Engineer: Which surface does this antibody Fv cover? The target is an alanine and proline rich membrane protein from the Mycobacterium simiae complex, possibly just one domain.

Target: MGLLAVATSSRQVFDAGSRYLSTKLAEQPATPPDLAAAIQKLANIYQQLAIDYLAEAPDSETNPLIRAGTDAHTTIEGLCK

Starting design: VH: DVQLQESGPSLVKPSQTLSLTCSVTGDSITRRGWSWIRKFPGNRLEYMGYVDYDGSTYYNPSLKSRISITRDTSKNQYYLDLNSVTTEDTATYYCANLRAEYWGQGTLVTVSA VL: DIVLTQSPATLSVTPGNSVSLSCRASQSVDIFLHWYQQKSHESPRLLIKFAVVRESGIPSRFSGSGSGTDFTLSINSVETEDFGMYFCQQFYNDLETFGGGTKLEIK

Predicted complex (target, then binder):
């Protein structure tokens, strides 16, 4: 998303992304339910990726989450037309 | 540490199948996804496809009818087969893990009559 | 296909000066973009992952910025060992693509 200027590790970039998405949802309570659900899903995936990178998880754990993240991002883009 | 090494022929005739092997050391190939990437003359890189940790594959649509990526978990190796090659397939072929963090040294394959 | 356009194609610089290399995507790739360096007769070397995260062992003069469609690799105080090719790569979808590269050469 748009919170990248200060990240110095993969954990940090995904932590920042998750918090950014959660904050945007809280700031915009009128968000349509399907869009809000998709944004929450992406925030959750980023949080899991941050945990995985902190734990130095293998690609077999992080690769499926990256794909789930890009799928969720594509869904969000489609809902925002 | 994870290391990859390509092996196979350096010269292949048009219409034949190009077959390359990537030998992986330092990790089991079932713990990662593994890809083939090639670099054409003129510095253009092309992602050819991958075999993932669970054995599932993805192939670049431009190569889909000609490409096969397989693995042998007992040898800790994975393979590229590219059918019906032409001179346009002349390139340096690299094996790499799926996100291209580790690369082999590359092997130049020339397709020529 | 997601097209990555790198500019300039060639960048001439005197060692000690700083440079910025551009990578522009034809559609959003969010942060799913890596930067690589490839010197003559070597394999590509990962420099920056997820647009902004410097890979372990990469000198601090390298930094990445951007998200979405516009990305920049910055090299502060270029050293002679930095000359070579630089590529961006997106992995937003399964058809991963590379940019055409920027050649960094001595002025």
């Amino acid at each position: 998303m748009g919170l990248l200027a200060v990240a110095t590790s993969s954990r940090q970039v995904f932590d920042a992304g998750s918090r950014y998405l959660s904050t945007k949802l809280a700031e915009q309570p009128a968000t349509p339910p399907d869009l809000a659900a998709a944004i929450q899903k992406l925030a959750n995936i980023y949080q899991q990726l941050a945990i995985d990178y902190l734990a130095e998880a293998p690609d077999s754990e992080t690769n499926p989450l990256i794909r789930a993240g890009t799928d969720a991002h594509t869904t969000i883009e489609g809902l925002c037309k | 540490d994870v290391q990859l090494q390509e092996s196979g022929p350096s010269l292949v005739k048009p219409s034949q199948t190009l077959s390359l092997t990537c030998s992986v050391t330092g990790d089991s190939i079932t713990r990662r996804g593994w890809s083939w990437i090639r670099k054409f003359p003129g510095n253009r890189l092309e992602y050819m496809g991958y075999v993932d940790y669970d054995g599932s594959t993805y192939y670049n649509p431009s190569l889909k009818s000609r490409i096969s990526i397989t693995r042998d978990t007992s040898k800790n190796q994975y393979y590229l087969d590219l059918n019906s090659v032409t001179t346009e397939d002349t390139a340096t072929y690299y094996c790499a893990n799926l996100r291209a963090e580790y690369w082999g040294q590359g092997t130049l394959v020339t397709v020529s009559a | 296909d997601i097209v990555l356009t790198q500019s300039p194609a060639t960048l001439s610089v005197t060692p000690g000066n700083s440079v910025s290399l551009s990578c522009r995507a034809s559609q959003s790739v969010d942060i799913f973009l890596h930067w690589y360096q490839q010197k003559s007769h070597e394999s590509p070397r990962l420099l920056i992952k997820f647009a902004v995260v410097r890979e372990s062992g990469i000198p601090s003069r390298f930094s990445g910025s951007g998200s979405g469609t516009d990305f920049t690799l910055s090299i502060n105080s270029v050293e002679t060992e930095d000359f070579g090719m630089y590529f961006c790569q997106q992995f937003y979808n399964d058809l991963e693509t590379f940019g055409g590269g920027t050649k960094l050469e001595i002025k």

Analyst: It covers a mostly helical surface with adjoining loops, mixing hydrophobic and charged side chains. Every structure and outcome here comes from computational prediction, not measurement. H: and L: mark the binder's heavy and light chains, target residues have no prefix, and numbering is sequential along each chain. Each mutant is compared with the parent sequence, the best design so far.

Engineer: H:D52 only grazes N63. What does H:D52->E do?

Analyst: It ranks better and is carried forward. The glutamate hydrogen-bonds to N63, probably because its extra methylene brings the carboxylate within easier reach of the amide.

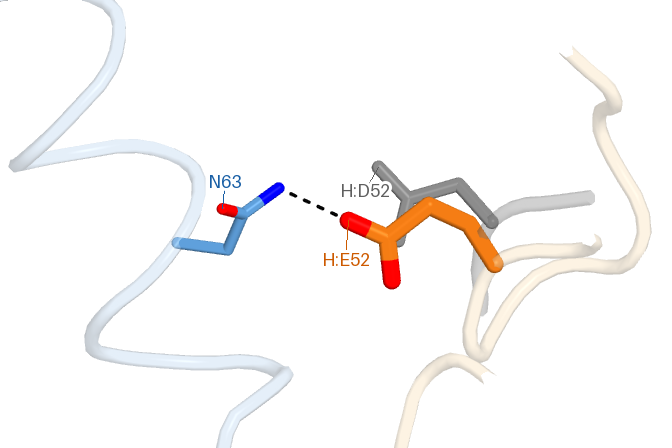
H:D52->E beside N63, with the old side chain gray, the new one orange and the target blue. Here and below, any dashes link polar atoms that lie close in one sampled model; the text goes by what most predictions agree on, which may be fewer bonds.

Engineer: L:D94 forms a salt bridge with R67. How does L:D94->R fare?

Analyst: It is a large predicted loss, with no reliable bound arrangement. Swapping an attraction for two neighboring positive charges likely removes an anchor that this parent sequence depends on.

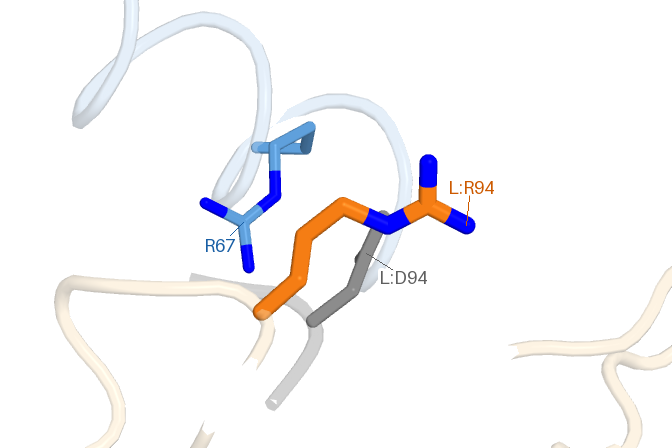
L:D94->R beside target R67.

Engineer: And H:R31->L, where the arginine rests against P58?

Analyst: That mutant ranks far worse and cannot be placed confidently on the target. Leucine could also lie against proline, so that contact alone doesn't explain the result. Arginine's charge or reach may matter.

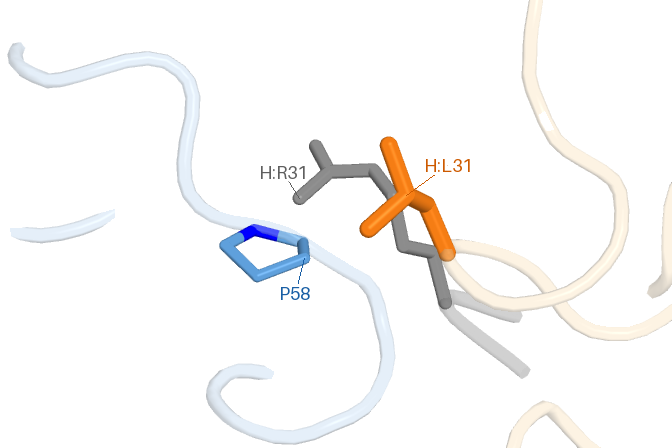
H:R31->L beside target P58.

Engineer: H:R99 makes only glancing contact with N63 and I66. What about H:R99->V?

Analyst: It is predicted to weaken binding greatly, and the docking becomes uncertain. Such light contacts hardly account for that, but a long, positive side chain may suit the area around acidic D59.

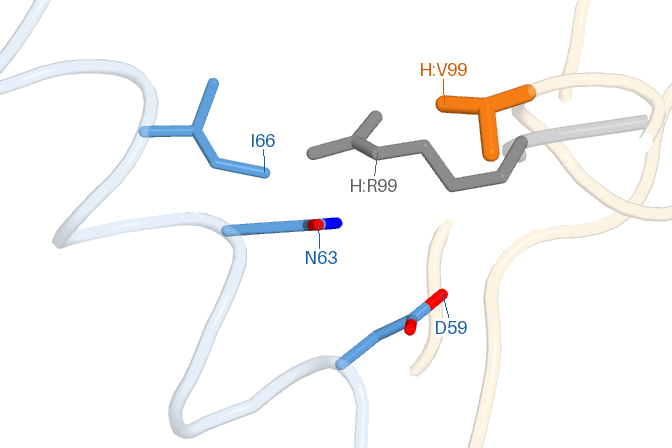
H:R99->V with target D59, N63 and I66.

Engineer: What happens with L:D94->S, which makes R67's salt-bridge partner small and neutral?

Analyst: It ranks far worse, without a dependable pose. Serine introduces no repulsion, so losing the salt bridge appears damaging enough in this background.

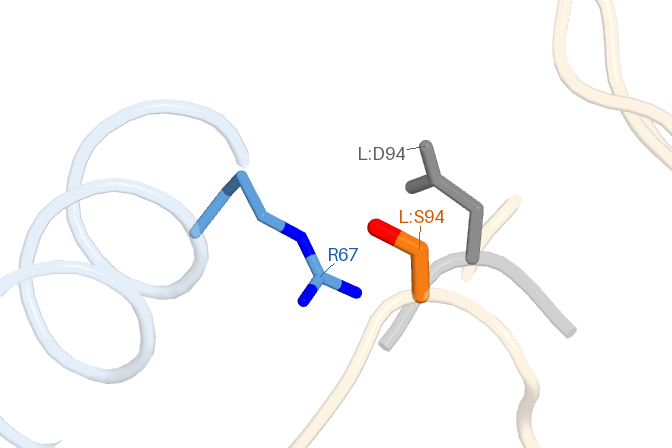
L:D94->S beside target R67.

Engineer: Take H:R99->Y together with L:D30->Q. The arginine brushes N63 and I66, while the aspartate hydrogen-bonds to Y46 and lies against H73.

Analyst: The pair is predicted to be harmful and is dropped. Tyrosine sits against N63 and I66 and hydrogen-bonds to R67, and glutamine keeps the aspartate's contacts. The contacts thus don't explain the loss. Removing the charge of H:R99 could, as with valine, but neither mutation is isolated.

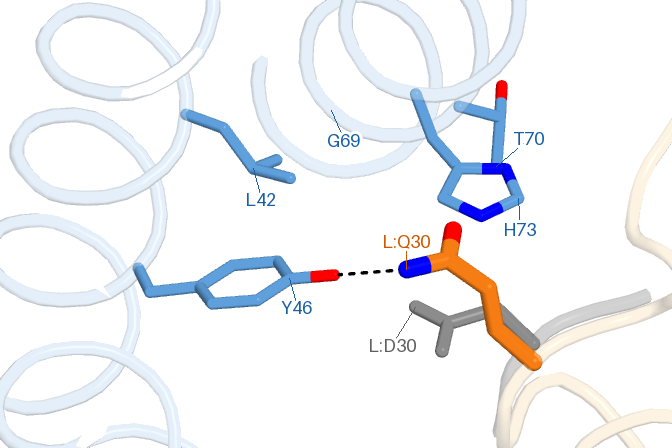
L:D30->Q with target L42, Y46, G69, T70 and H73.

Engineer: How about L:D30->Y alone, at that same spot by Y46 and H73?

Analyst: That is a predicted gain, and it joins the parent sequence. Tyrosine gives up the Y46 bond, lies against H73 and E77, and hydrogen-bonds to E77. Elsewhere L:V53 gains contact with S10, L:F32 leaves F14, and L:Y92 loses hydrogen bonds to T70 and H73. A broad ring with a hydroxyl donor probably suits the histidine and glutamate better than a short acid does.

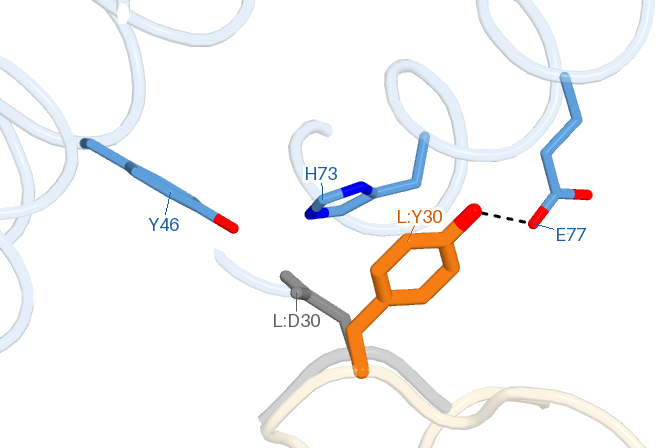
L:D30->Y with target Y46, H73 and E77.

Engineer: What of H:E101->D with L:S28->N? The glutamate sits near like-charged D59, and the serine has no stable contact.

Analyst: Together they rank better, and both are kept. H:D101 makes no persistent target contact, L:N28 just reaches E77, and L:V53 picks up T8. Shortening the acid may ease repulsion from D59, though either mutation could be responsible.

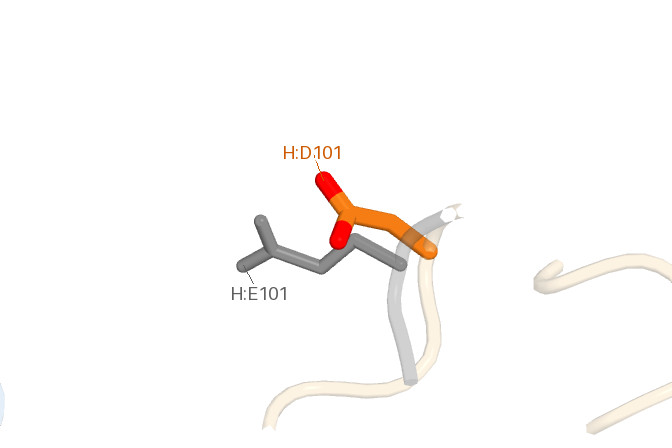
H:E101->D, with no target residue close enough to be drawn.

Engineer: L:Y30 engages H73 and E77, and L:V53 contacts T8, S9 and V13. How do L:Y30->E and L:V53->L do together?

Analyst: They are predicted to be very harmful, leaving no trustworthy pose. Glutamate may repel E77, and leucine may crowd the valine's site, but their effects can't be separated.

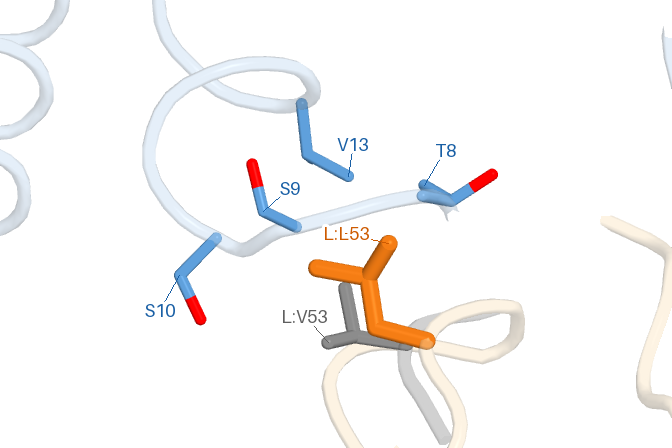
L:V53->L laid onto the earlier design's pose, with target T8, S9, S10 and V13.

Engineer: L:F50 nestles among target S10, F14, Y53 and I66. What does L:F50->V give?

Analyst: A large predicted loss, and the binder has no well-defined placement. Valine is hydrophobic too, but likely too small to span the patch that the ring covers.

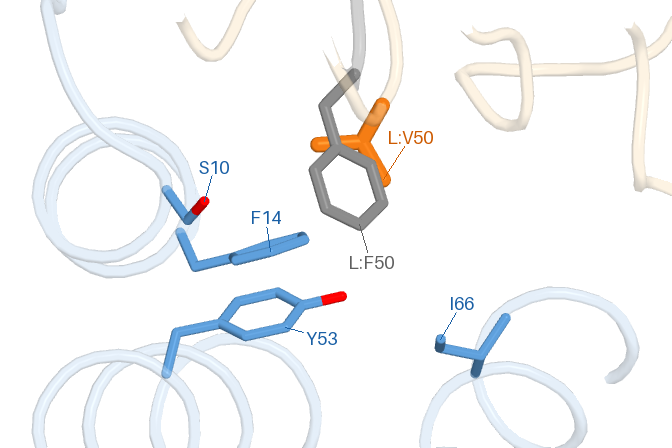
L:F50->V with target S10, F14, Y53 and I66.

Engineer: And H:R32->I? That arginine lies against D59 and forms a salt bridge with it.

Analyst: The mutant ranks worse. Isoleucine still touches D59 but cannot pair with its charge, and a backbone hydrogen bond between H:R31 and S60 disappears. Nonpolar contact seems a poor substitute here.

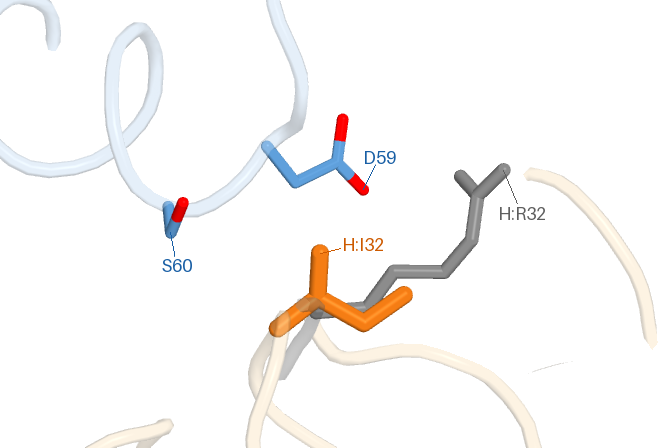
H:R32->I with target D59 and S60.

Engineer: Consider H:A100->H, L:D94->R and L:L95->H together. Of the old residues, only L:D94 has a steady contact, its bridge to R67.

Analyst: The combination is predicted to be harmless but no better, so the parent sequence stays. Neither histidine holds a target contact, and L:R94 rests against R67 despite their like charges. The bridge therefore seems dispensable in some backgrounds. The histidines or the mutations adopted since the single L:D94->R mutant may compensate, but the contacts don't show how.

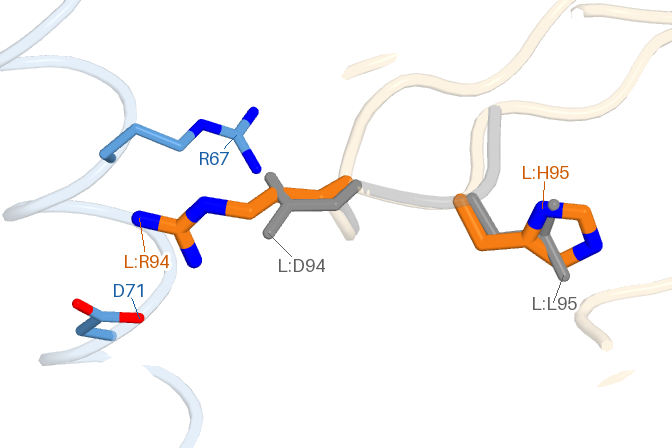
L:D94->R and L:L95->H with target R67 and D71.

Engineer: What if H:A100->H and L:D94->R come with H:L98->R instead? That leucine lightly touches N63.

Analyst: This set is predicted to strengthen binding, and all three are carried forward. H:R98 still only grazes N63, H:H100 has no stable contact, and L:R94 remains near R67.

The contacts shift around D59. It gains a hydrogen bond from the H:G33 backbone and contact with H:Y53, but loses its bridge to H:R32 and has acidic H:E52 nearby. H:Y53 leaves P64, and the backbone bond between H:R31 and S60 goes. Extra positive charge may help seat the heavy chain by this acidic spot, though no single mutation can be credited.

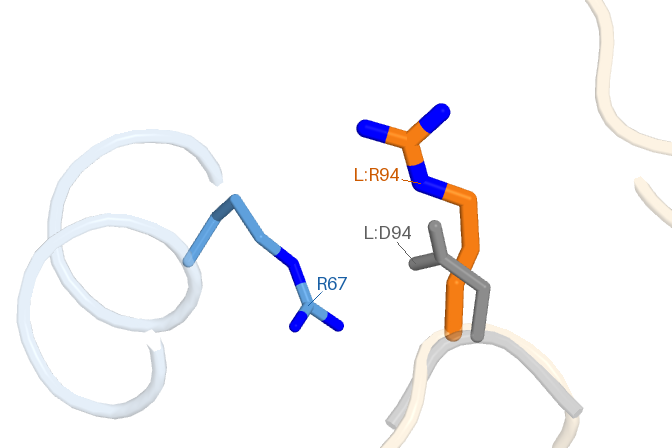
L:D94->R beside target R67.

Engineer: H:E52->D, L:N28->S and L:R94->D restore starting residues. Beforehand, H:E52 bonds to N63 near D59, L:N28 brushes E77, and L:R94 neighbors R67. What follows?

Analyst: The mutant ranks worse and is set aside. The R67 bridge returns, H:D52 keeps the N63 bond, and H:Y53 regains P64. However, L:S28 has no steady contact, and H:R99 loses a hydrogen bond to the A57 backbone. Restoring a salt bridge apparently doesn't guarantee a net gain, and the responsible reversion is unclear.

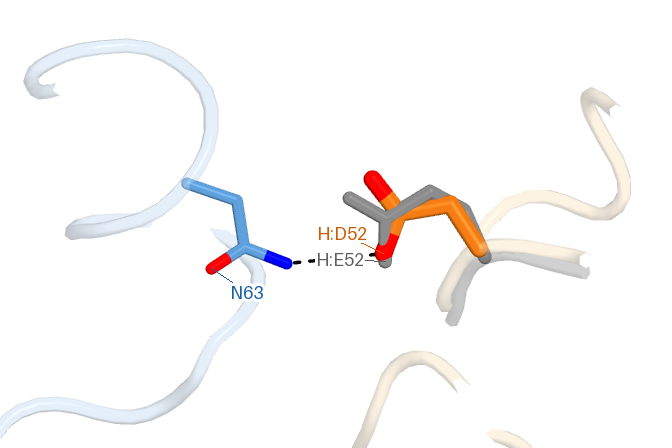
H:E52->D beside target N63.

Engineer: How does L:Y30->N fare, given the tyrosine's contact with H73 and hydrogen bond to E77?

Analyst: It ranks far worse. Asparagine touches and hydrogen-bonds to H73 but misses E77. L:Y92 also gains a bond to H73, while L:F32 loses contact with it. Those new bonds seem unable to replace the ring's area and reach.

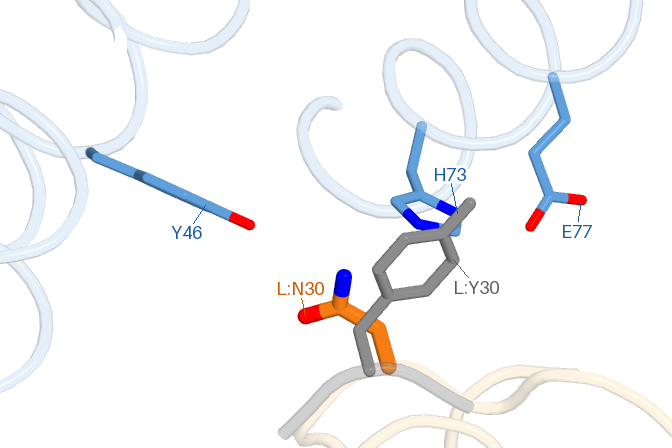
L:Y30->N with target Y46, H73 and E77.

Engineer: Which design is best overall?

Analyst: The one carrying H:D52->E, H:L98->R, H:A100->H, H:E101->D, L:S28->N, L:D30->Y and L:D94->R. It ranks far better than the start, with a confidently predicted interface.

Final design: VH: DVQLQESGPSLVKPSQTLSLTCSVTGDSITRRGWSWIRKFPGNRLEYMGYVEYDGSTYYNPSLKSRISITRDTSKNQYYLDLNSVTTEDTATYYCANRRHDYWGQGTLVTVSA VL: DIVLTQSPATLSVTPGNSVSLSCRASQNVYIFLHWYQQKSHESPRLLIKFAVVRESGIPSRFSGSGSGTDFTLSINSVETEDFGMYFCQQFYNRLETFGGGTKLEIK

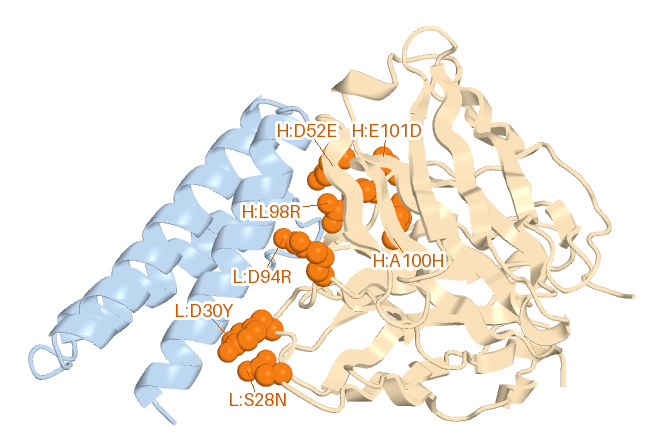
The final complex, with the target pale blue, the binder pale orange and side chains that differ from the start as orange spheres.

Engineer: So what does this target want from a binder?

Analyst: The predictions favor light-chain aromatics over the helices: L:F50 across S10, F14, Y53 and I66, and L:Y30 reaching H73 and E77. L:F32, L:F91 and L:Y92 extend that cover, and L:V53 sits by T8 through V13, though none of these four is varied alone.

On the heavy chain they favor polar partners for the region from A57 to N63. H:R99 bridges to D59 and hydrogen-bonds to T62 and the A57 backbone, H:E52 bonds to N63, and arginines at H:31 and H:32 outperform the aliphatic replacements tried.

They disfavor shrinking L:F50 or L:Y30 and making those three arginines hydrophobic. Opposite R67, the preference depends on context: replacing L:D94 alone is a large predicted loss, yet arginine is accommodated alongside other mutations, so that position is best judged in combination.